The starting design is a 93-residue minibinder that lays two helices against a largely helical target, the Hpt domain-containing protein of Methanolobus vulcani.

Target sequence: MLMQTEKTENSSLTADQTHTEPLIFDREALFRQTQNNVNLVQKLIVIYQEEMSKSLNELRTYVQIKDYDKISSCAHNVKGASANMGCMALSCTAAKMQEAAIKCQYDTTFNTLSEMEMQYDILLNYIGEI

Starting design: RRRRRRREERLERLRELATVAVFRAIIQYAIRLLAGDDDDDGEGRTVRVRIGDRWIRLNADEEEEEEEEDEEAREVERYARRRFRRYKRIILQ

Co-folded model of the target and the binder:
């Protein structure tokens, strides 16, 4: 009867996905969080797109002027917002940008921004069908 | 002049932090609204976020923040509440 405590040990057995690419859009996670309310998901998508458009515009400027503090802050925002929406590729790429900004690595921030813009363009196709 | 510039830079950073906090707050608010276990459509529910080293109540009327002693904190509060109200309107449509 005193079982079911083994659930905590399984977390160490799932570390084999280091080479698995993060999802552009984890639809199942977002719909699970919103209890399959499509109308709510659509409204969250509108909010997210507004914030991402602003963030990408700001990041373009911050990378150009090498303002690493603002790159780091904006990338942190993108990472959190993207994770909350199931946009795991964008979240992962934003984490890379944040790290590169902390290290003041211009070429990495520039290349990561290009990757982030490509991932966002792809994401728009996924969420445009909802 | 330098003092004004540094104050403006700090204020802008606080607005960036507010943007993140408000976005997370609206998602949590919307999820709770769906669950129906909370009736914060009125005054009884608190929506609070941390911005910098301060806690700010988002689901409150604008006039309530006039007691804030720091003009910088008041500006951040107004900014955060305006953004939250905009998102709330989108959610509630």

On the binder's first helix, Phe23 sits among the target's Ile47, Tyr48, Glu51, Ala81 and Met85, with Ile27 and Leu34 making further contacts along the same face. The second helix brings Tyr87, Ile90 and Ile91 against target Ile47, while Arg83 and Arg86 pair with target Glu51 and Glu50. All structures and binding outcomes here are computed, and none has been checked by experiment.

The first mutant, Arg13 to Leu with Ile27 to Ala, is predicted to bind more weakly than the start. Leucine cannot keep Arg13's hydrogen bond to target Ser73, and Ala27 meets target Leu44 where the isoleucine met Asn84. The binder also moves, so the cost could come from either site. The start remains the running best.

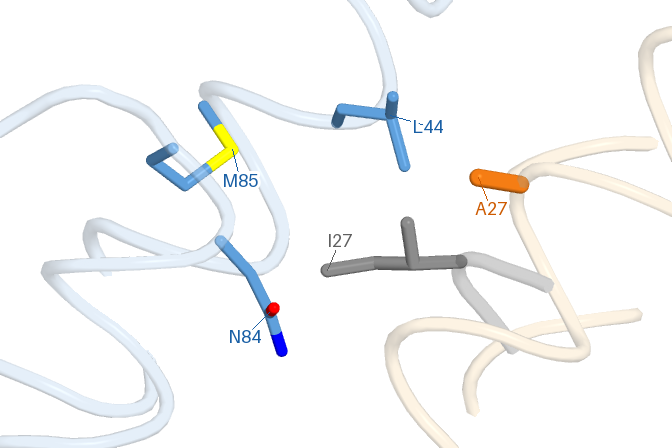
Ile27 to Ala beside target Leu44, Asn84 and Met85, with the old side chain gray, the new one orange and target residues blue. Here and below, any dashes link polar atoms that lie close in one sampled model; the description keeps to bonds found in a majority of the models.

Val20 to His with Arg24 to His also weakens predicted binding. His20 keeps the contact with target Asn77 and adds a backbone hydrogen bond, while position 24 still only grazes target Asn84. The contacts do not explain the loss, though a ring may be too bulky at position 20.

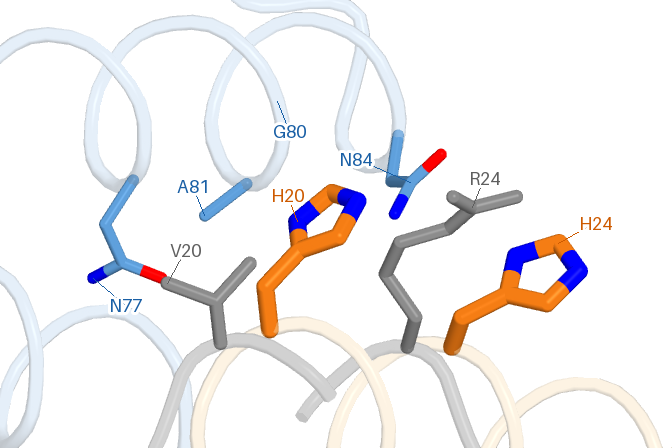
Val20 to His and Arg24 to His near target Asn77, Gly80, Ala81 and Asn84.

With Phe23 to Ile and Arg86 to Gln, the binder is expected to hold more weakly. The shorter, branched Ile23 retains target Ile47 and Glu51 but no longer reaches Tyr48, Ala81 or Met85. Neutral Gln86 gives up the salt bridge to target Glu50. Poorer filling of the pocket and the missing charge pair could both contribute.

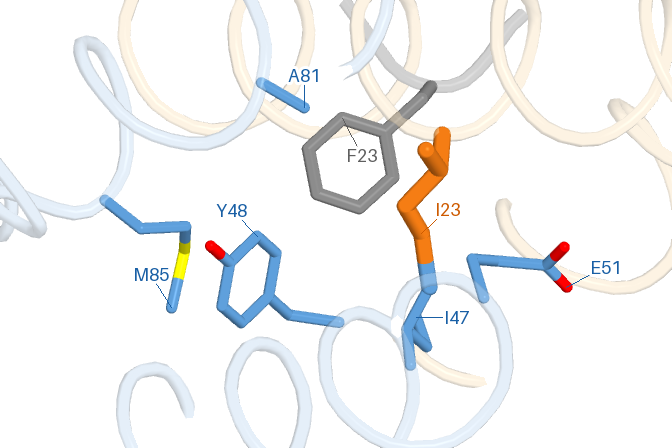
Phe23 to Ile among target Ile47, Tyr48, Glu51, Ala81 and Met85.

Glu16 to Gly with Ala30 to Gly is predicted to bind more tightly and becomes the running best. Glu16's hydrogen bonds to target Tyr62 and Asn77 disappear, and Gly30 only brushes target Leu40. However, the binder resettles, bringing Thr19 against target Asn77 and Val20 against Gly80. Glycine usually destabilizes a helix, but here the trimming may permit a better seating.

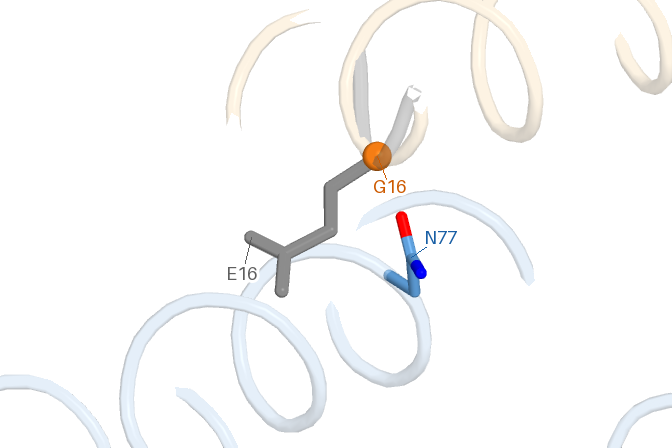
Glu16 to Gly beside target Asn77, with the old binder laid onto the new pose.

Arg24 to Gln and Ile31 to Val tighten predicted binding further, and both are carried forward. Position 24 stays at the fringe of target Asn84. Val31 exchanges the isoleucine's contact with target Thr34 for light touches on Gln33, Thr34, Gln35 and Leu40, and binder Glu12 now reaches target Lys70. These small changes offer no clear cause.

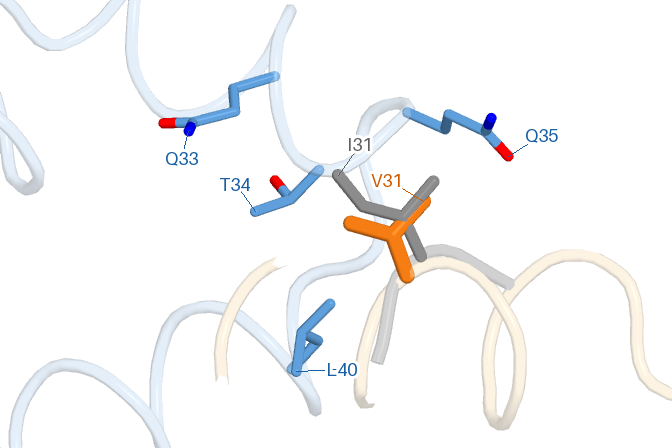
Ile31 to Val near target Gln33, Thr34, Gln35 and Leu40.

The mutant combining Ile27 to Ala with Gln93 to Arg is predicted to bind more weakly than the running best. Ile27 spans target Gln33, Leu44 and Asn84, whereas alanine reaches only Leu44. Position 93 keeps its backbone hydrogen bond to target Lys43. Both mutants containing Ala27 lose ground, suggesting that this site needs bulk, although neither tests it alone.

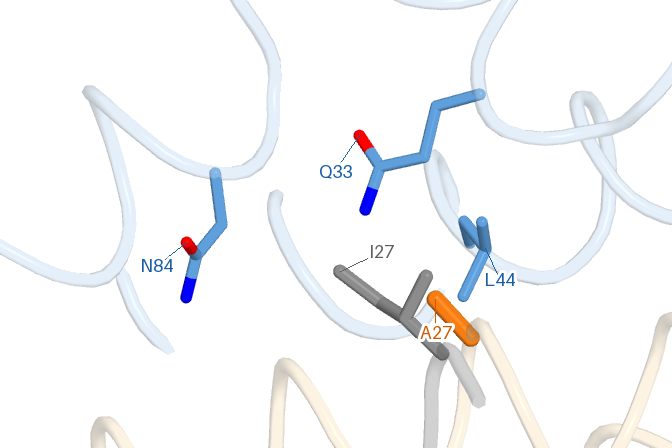
Ile27 to Ala beside target Gln33, Leu44 and Asn84.

Val20 to Gly with Arg83 to Lys gives tighter predicted binding and a new running best. Val20 lay against target Asn77 and Gly80; the glycine instead makes a backbone hydrogen bond to Asn84. Lys83, like the arginine, pairs with target Glu51 while sitting near the positive Lys54. Binder Glu12 gains a salt bridge to target Lys70 and a backbone hydrogen bond with Ser73. Removing the valine side chain plausibly lets the helices approach more closely.

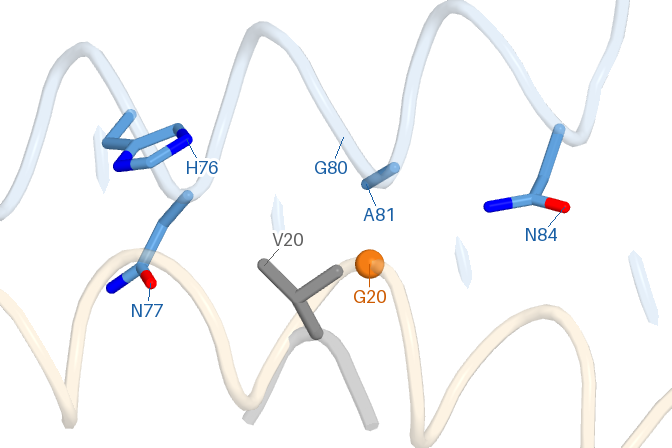
Val20 to Gly facing target His76, Asn77, Gly80, Ala81 and Asn84.

Thr19 to Ser with Ile90 to Gly is predicted to bind far more weakly, and no reliable bound arrangement emerges. In the running best, Thr19 touches and hydrogen bonds to target Asn77, and Ile90 covers target Val46 and Ile47. Stripping that hydrophobic cover, and perhaps loosening the second helix, is a plausible cause, but the serine may share the blame.

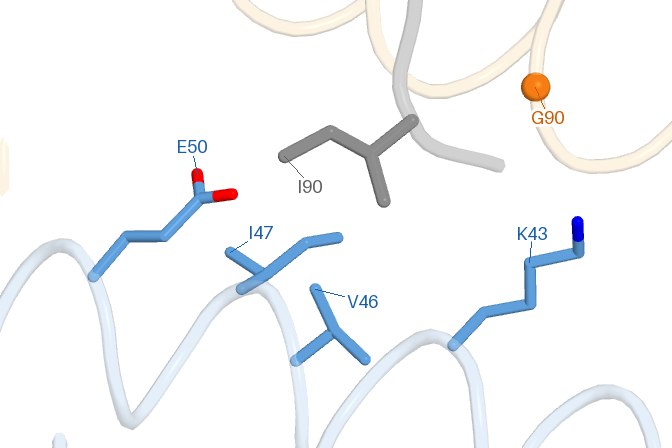
Ile90 to Gly near target Lys43, Val46, Ile47 and Glu50.

Glu12 to Thr, Gly16 to Lys, Leu17 to Glu and Arg86 to Glu together leave predicted binding about the same, and are not kept. Thr12 loses the salt bridge to target Lys70 and the bonds to Ser73, Glu17 leaves target His76, and Glu86 sits near the equally negative target Glu51. Lys16, however, forms a salt bridge with target Glu58. Gains and losses may cancel, and position 16 evidently can accommodate a long side chain.

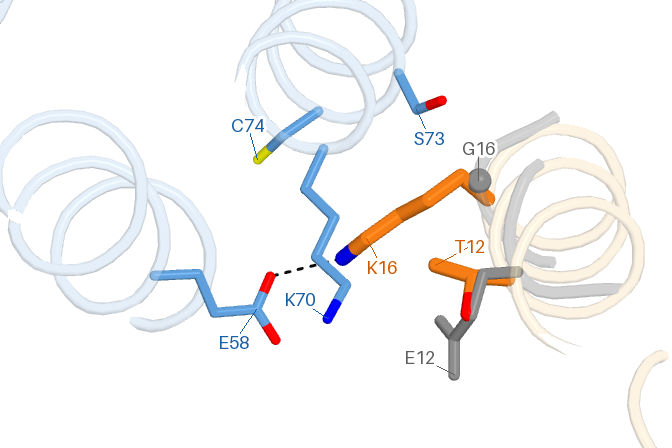
Gly16 to Lys and Glu12 to Thr near target Glu58, Lys70, Ser73 and Cys74, with the old binder laid onto the new pose.

Predicted binding is also essentially unchanged by Glu9 to Arg with Leu34 to Asn. Arg9 removes a negative charge from beside target Asp69 and touches that residue without forming a salt bridge. Asn34 keeps target Asn37 but loses the leucine's hydrophobic contact with Leu40, possibly offsetting any benefit. The running best stands.

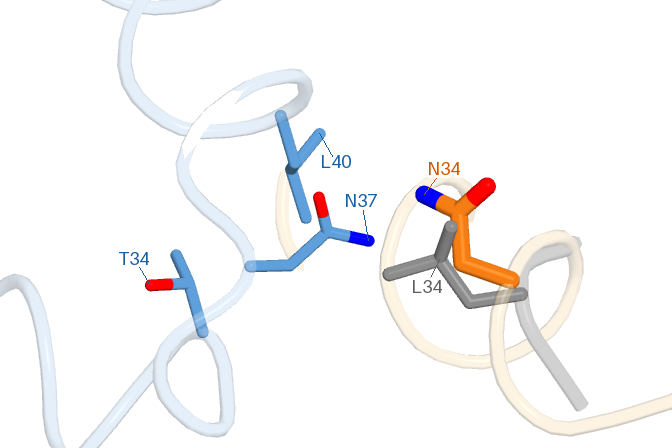
Leu34 to Asn beside target Thr34, Asn37 and Leu40.

The mutant carrying Glu9 to Arg, Ala18 to Val, Thr19 to Leu and Phe23 to Met is predicted to bind more tightly, and all four mutations are adopted. This time Arg9 forms a salt bridge with target Asp69. Leu19 extends beyond target Asn77 to Glu51 and Ala81, and binder Arg15, Val18 and Leu19 all make backbone hydrogen bonds with Asn77. Met23 gives up target Tyr48 and Glu51 but holds Ile47, Ala81, Asn84 and Met85. Leucine and flexible methionine may share this surface well, though no single mutation can be credited.

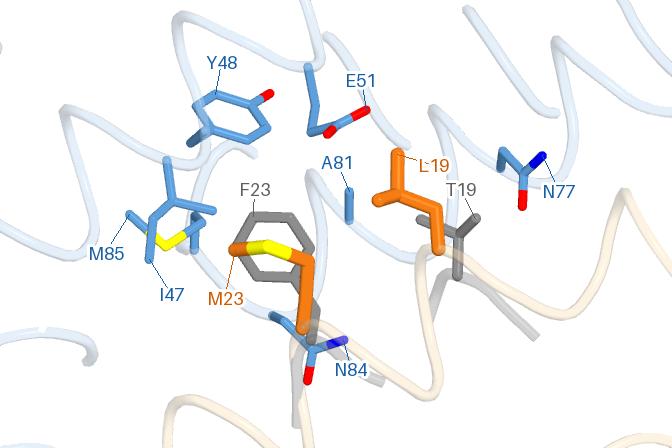
Phe23 to Met and Thr19 to Leu against target Ile47, Tyr48, Glu51, Asn77, Ala81, Asn84 and Met85.

Arg7 to Glu with Ile26 to Ala makes no appreciable difference to predicted binding and is set aside. Position 7 has no lasting contact with either charge. Ile26 only skims target Leu44 and Ile47, and alanine still skims Leu44, so there was probably little to lose.

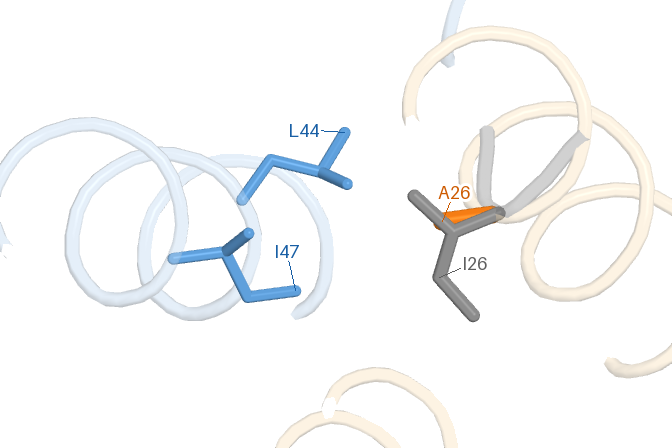
Ile26 to Ala near target Leu44 and Ile47.

Arg9 to Tyr with Met23 to Lys is expected to bind far more weakly. Tyr9 loses target Asp69. Lys23 leaves target Ala81, Asn84 and Met85 and forms a salt bridge with Glu50, while the binder shifts and Glu12 parts from target Lys70. The charged amine likely avoids the hydrophobic pocket, and its new partner does not rescue the mutant.

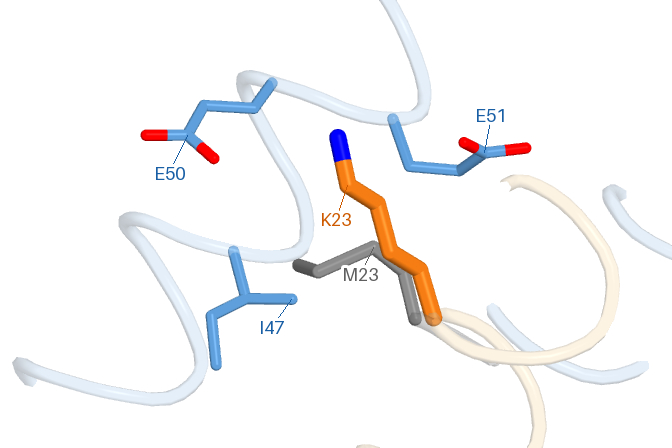
Met23 to Lys near target Ile47, Glu50 and Glu51, with the old binder laid onto the new pose.

After Arg9 to Gln and Tyr87 to Leu, predicted binding stays about level, so the running best is retained. Gln9 cannot form the salt bridge to target Asp69. Leu87 keeps target Ile47 but loses the tyrosine's hydrogen bond to Glu51, and binder Arg86 separates from target Glu50. These polar links appear dispensable here, which points toward Lys23 as the main problem in the previous mutant.

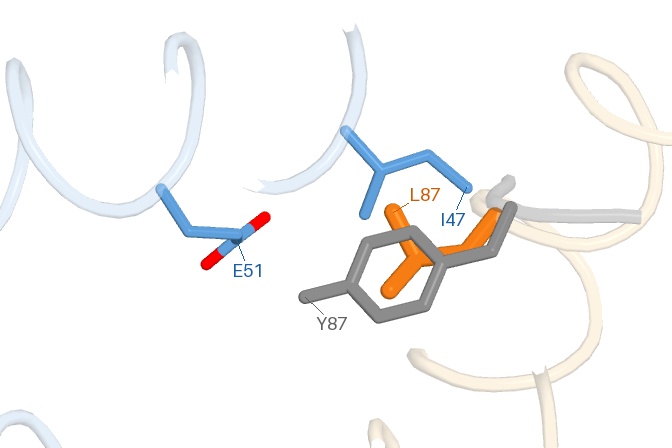
Tyr87 to Leu beside target Ile47 and Glu51.

Leu19 to Tyr, Gly20 to Leu, Gly30 to Leu and Ile91 to Val yield much weaker predicted binding, with no dependable placement on the target. Three of these add bulk: at position 19 against target Glu51, Asn77 and Ala81, at position 20 beside Asn84, and at position 30 beside Leu40. Val91 shortens a side chain resting on target Ile47. Crowding is a reasonable guess, but there are no new contacts to confirm it.

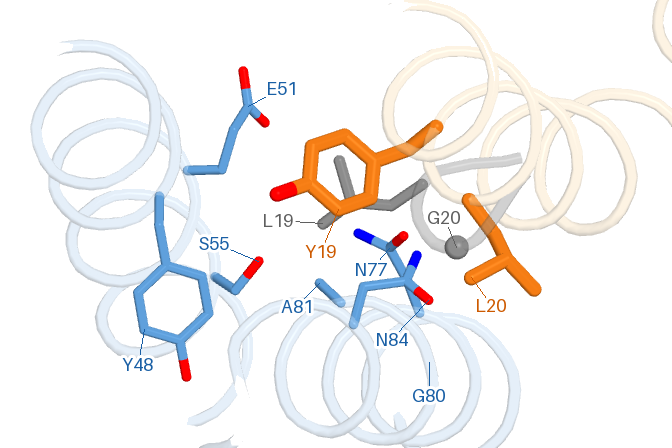
Leu19 to Tyr and Gly20 to Leu near target Tyr48, Glu51, Ser55, Asn77, Gly80, Ala81 and Asn84.

Leu17 to Gln with Asp61 to Pro is predicted to bind about as well as the running best, and is not adopted. Either residue at position 17 makes only glancing contact with target His76 and Asn77, and position 61 lies in a loop that does not engage the target.

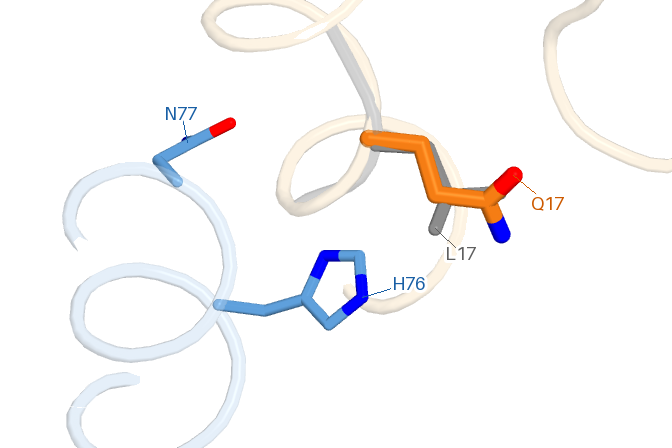
Leu17 to Gln beside target His76 and Asn77.

Tyr87 to Trp with Ile91 to Glu weakens predicted binding. The larger Trp87 lies against target Leu40, Lys43 and Ile47 and abandons Glu51. Glu91 loses both the contact with target Ile47 and the backbone hydrogen bond to Lys43, and binder Met23 also leaves Ile47. Since Leu87 was tolerated without the Glu51 bond, disrupted hydrophobic cover is the likelier cause.

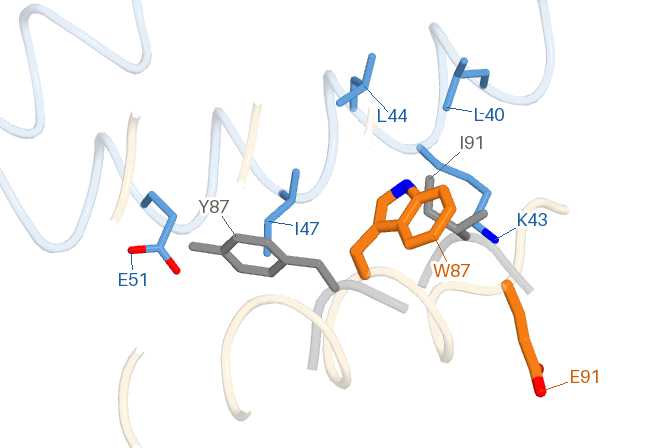
Tyr87 to Trp and Ile91 to Glu near target Leu40, Lys43, Leu44, Ile47 and Glu51.

Leu17 to Gln with Ala35 to Gln leaves predicted binding much as it was. Gln17 again skirts target His76 and Asn77. The binder's new Gln35 lightly touches the target's own Gln35, where alanine made no lasting contact. Both positions seem peripheral, and neither mutation is kept.

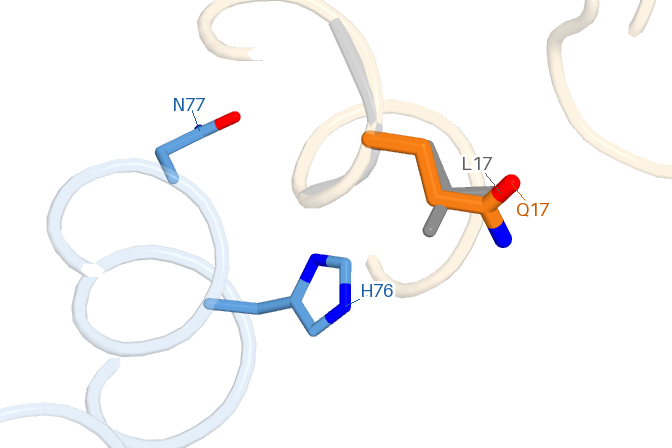
Leu17 to Gln near target His76 and Asn77.

The best design overall is the mutant that introduced Arg9, Val18, Leu19 and Met23, on top of the inherited Gly16, Gly20, Gln24, Gly30, Val31 and Lys83. It is predicted to bind far more tightly than the start, with a confidently modelled interface.

Final design: RRRRRRRERRLERLRGLVLGAVMQAIIQYGVRLLAGDDDDDGEGRTVRVRIGDRWIRLNADEEEEEEEEDEEAREVERYARRKFRRYKRIILQ

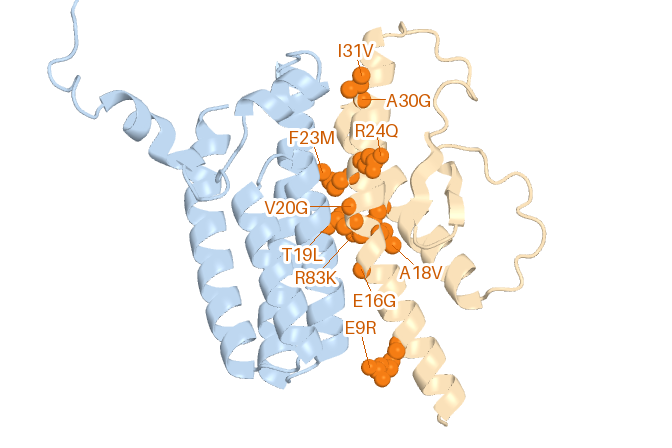
The whole final complex, with the target pale blue, the binder pale orange and side chains that differ from the start as orange spheres.

The predictions favor hydrophobic cover of the target surface around Ile47, Ala81 and Met85. That means methionine or phenylalanine at binder position 23, leucine at 19, isoleucine at 27, 90 and 91, and tyrosine or leucine at 87. They also favor glycine at 20, 16 and 30, which probably lets the first helix lie close and hydrogen bond near target Asn77 and Asn84, although 16 can take lysine. Binder Arg9, Glu12, Lys83 and Arg86 complement target Asp69, Lys70, Glu51 and Glu50, but the pairs at 9, 12 and 86 can be lost at little predicted net cost. Because mutations always came in groups, each preference is an inference. The changes to avoid are charge at 23 or 91, shrinking 27 or 90, and added bulk at 20.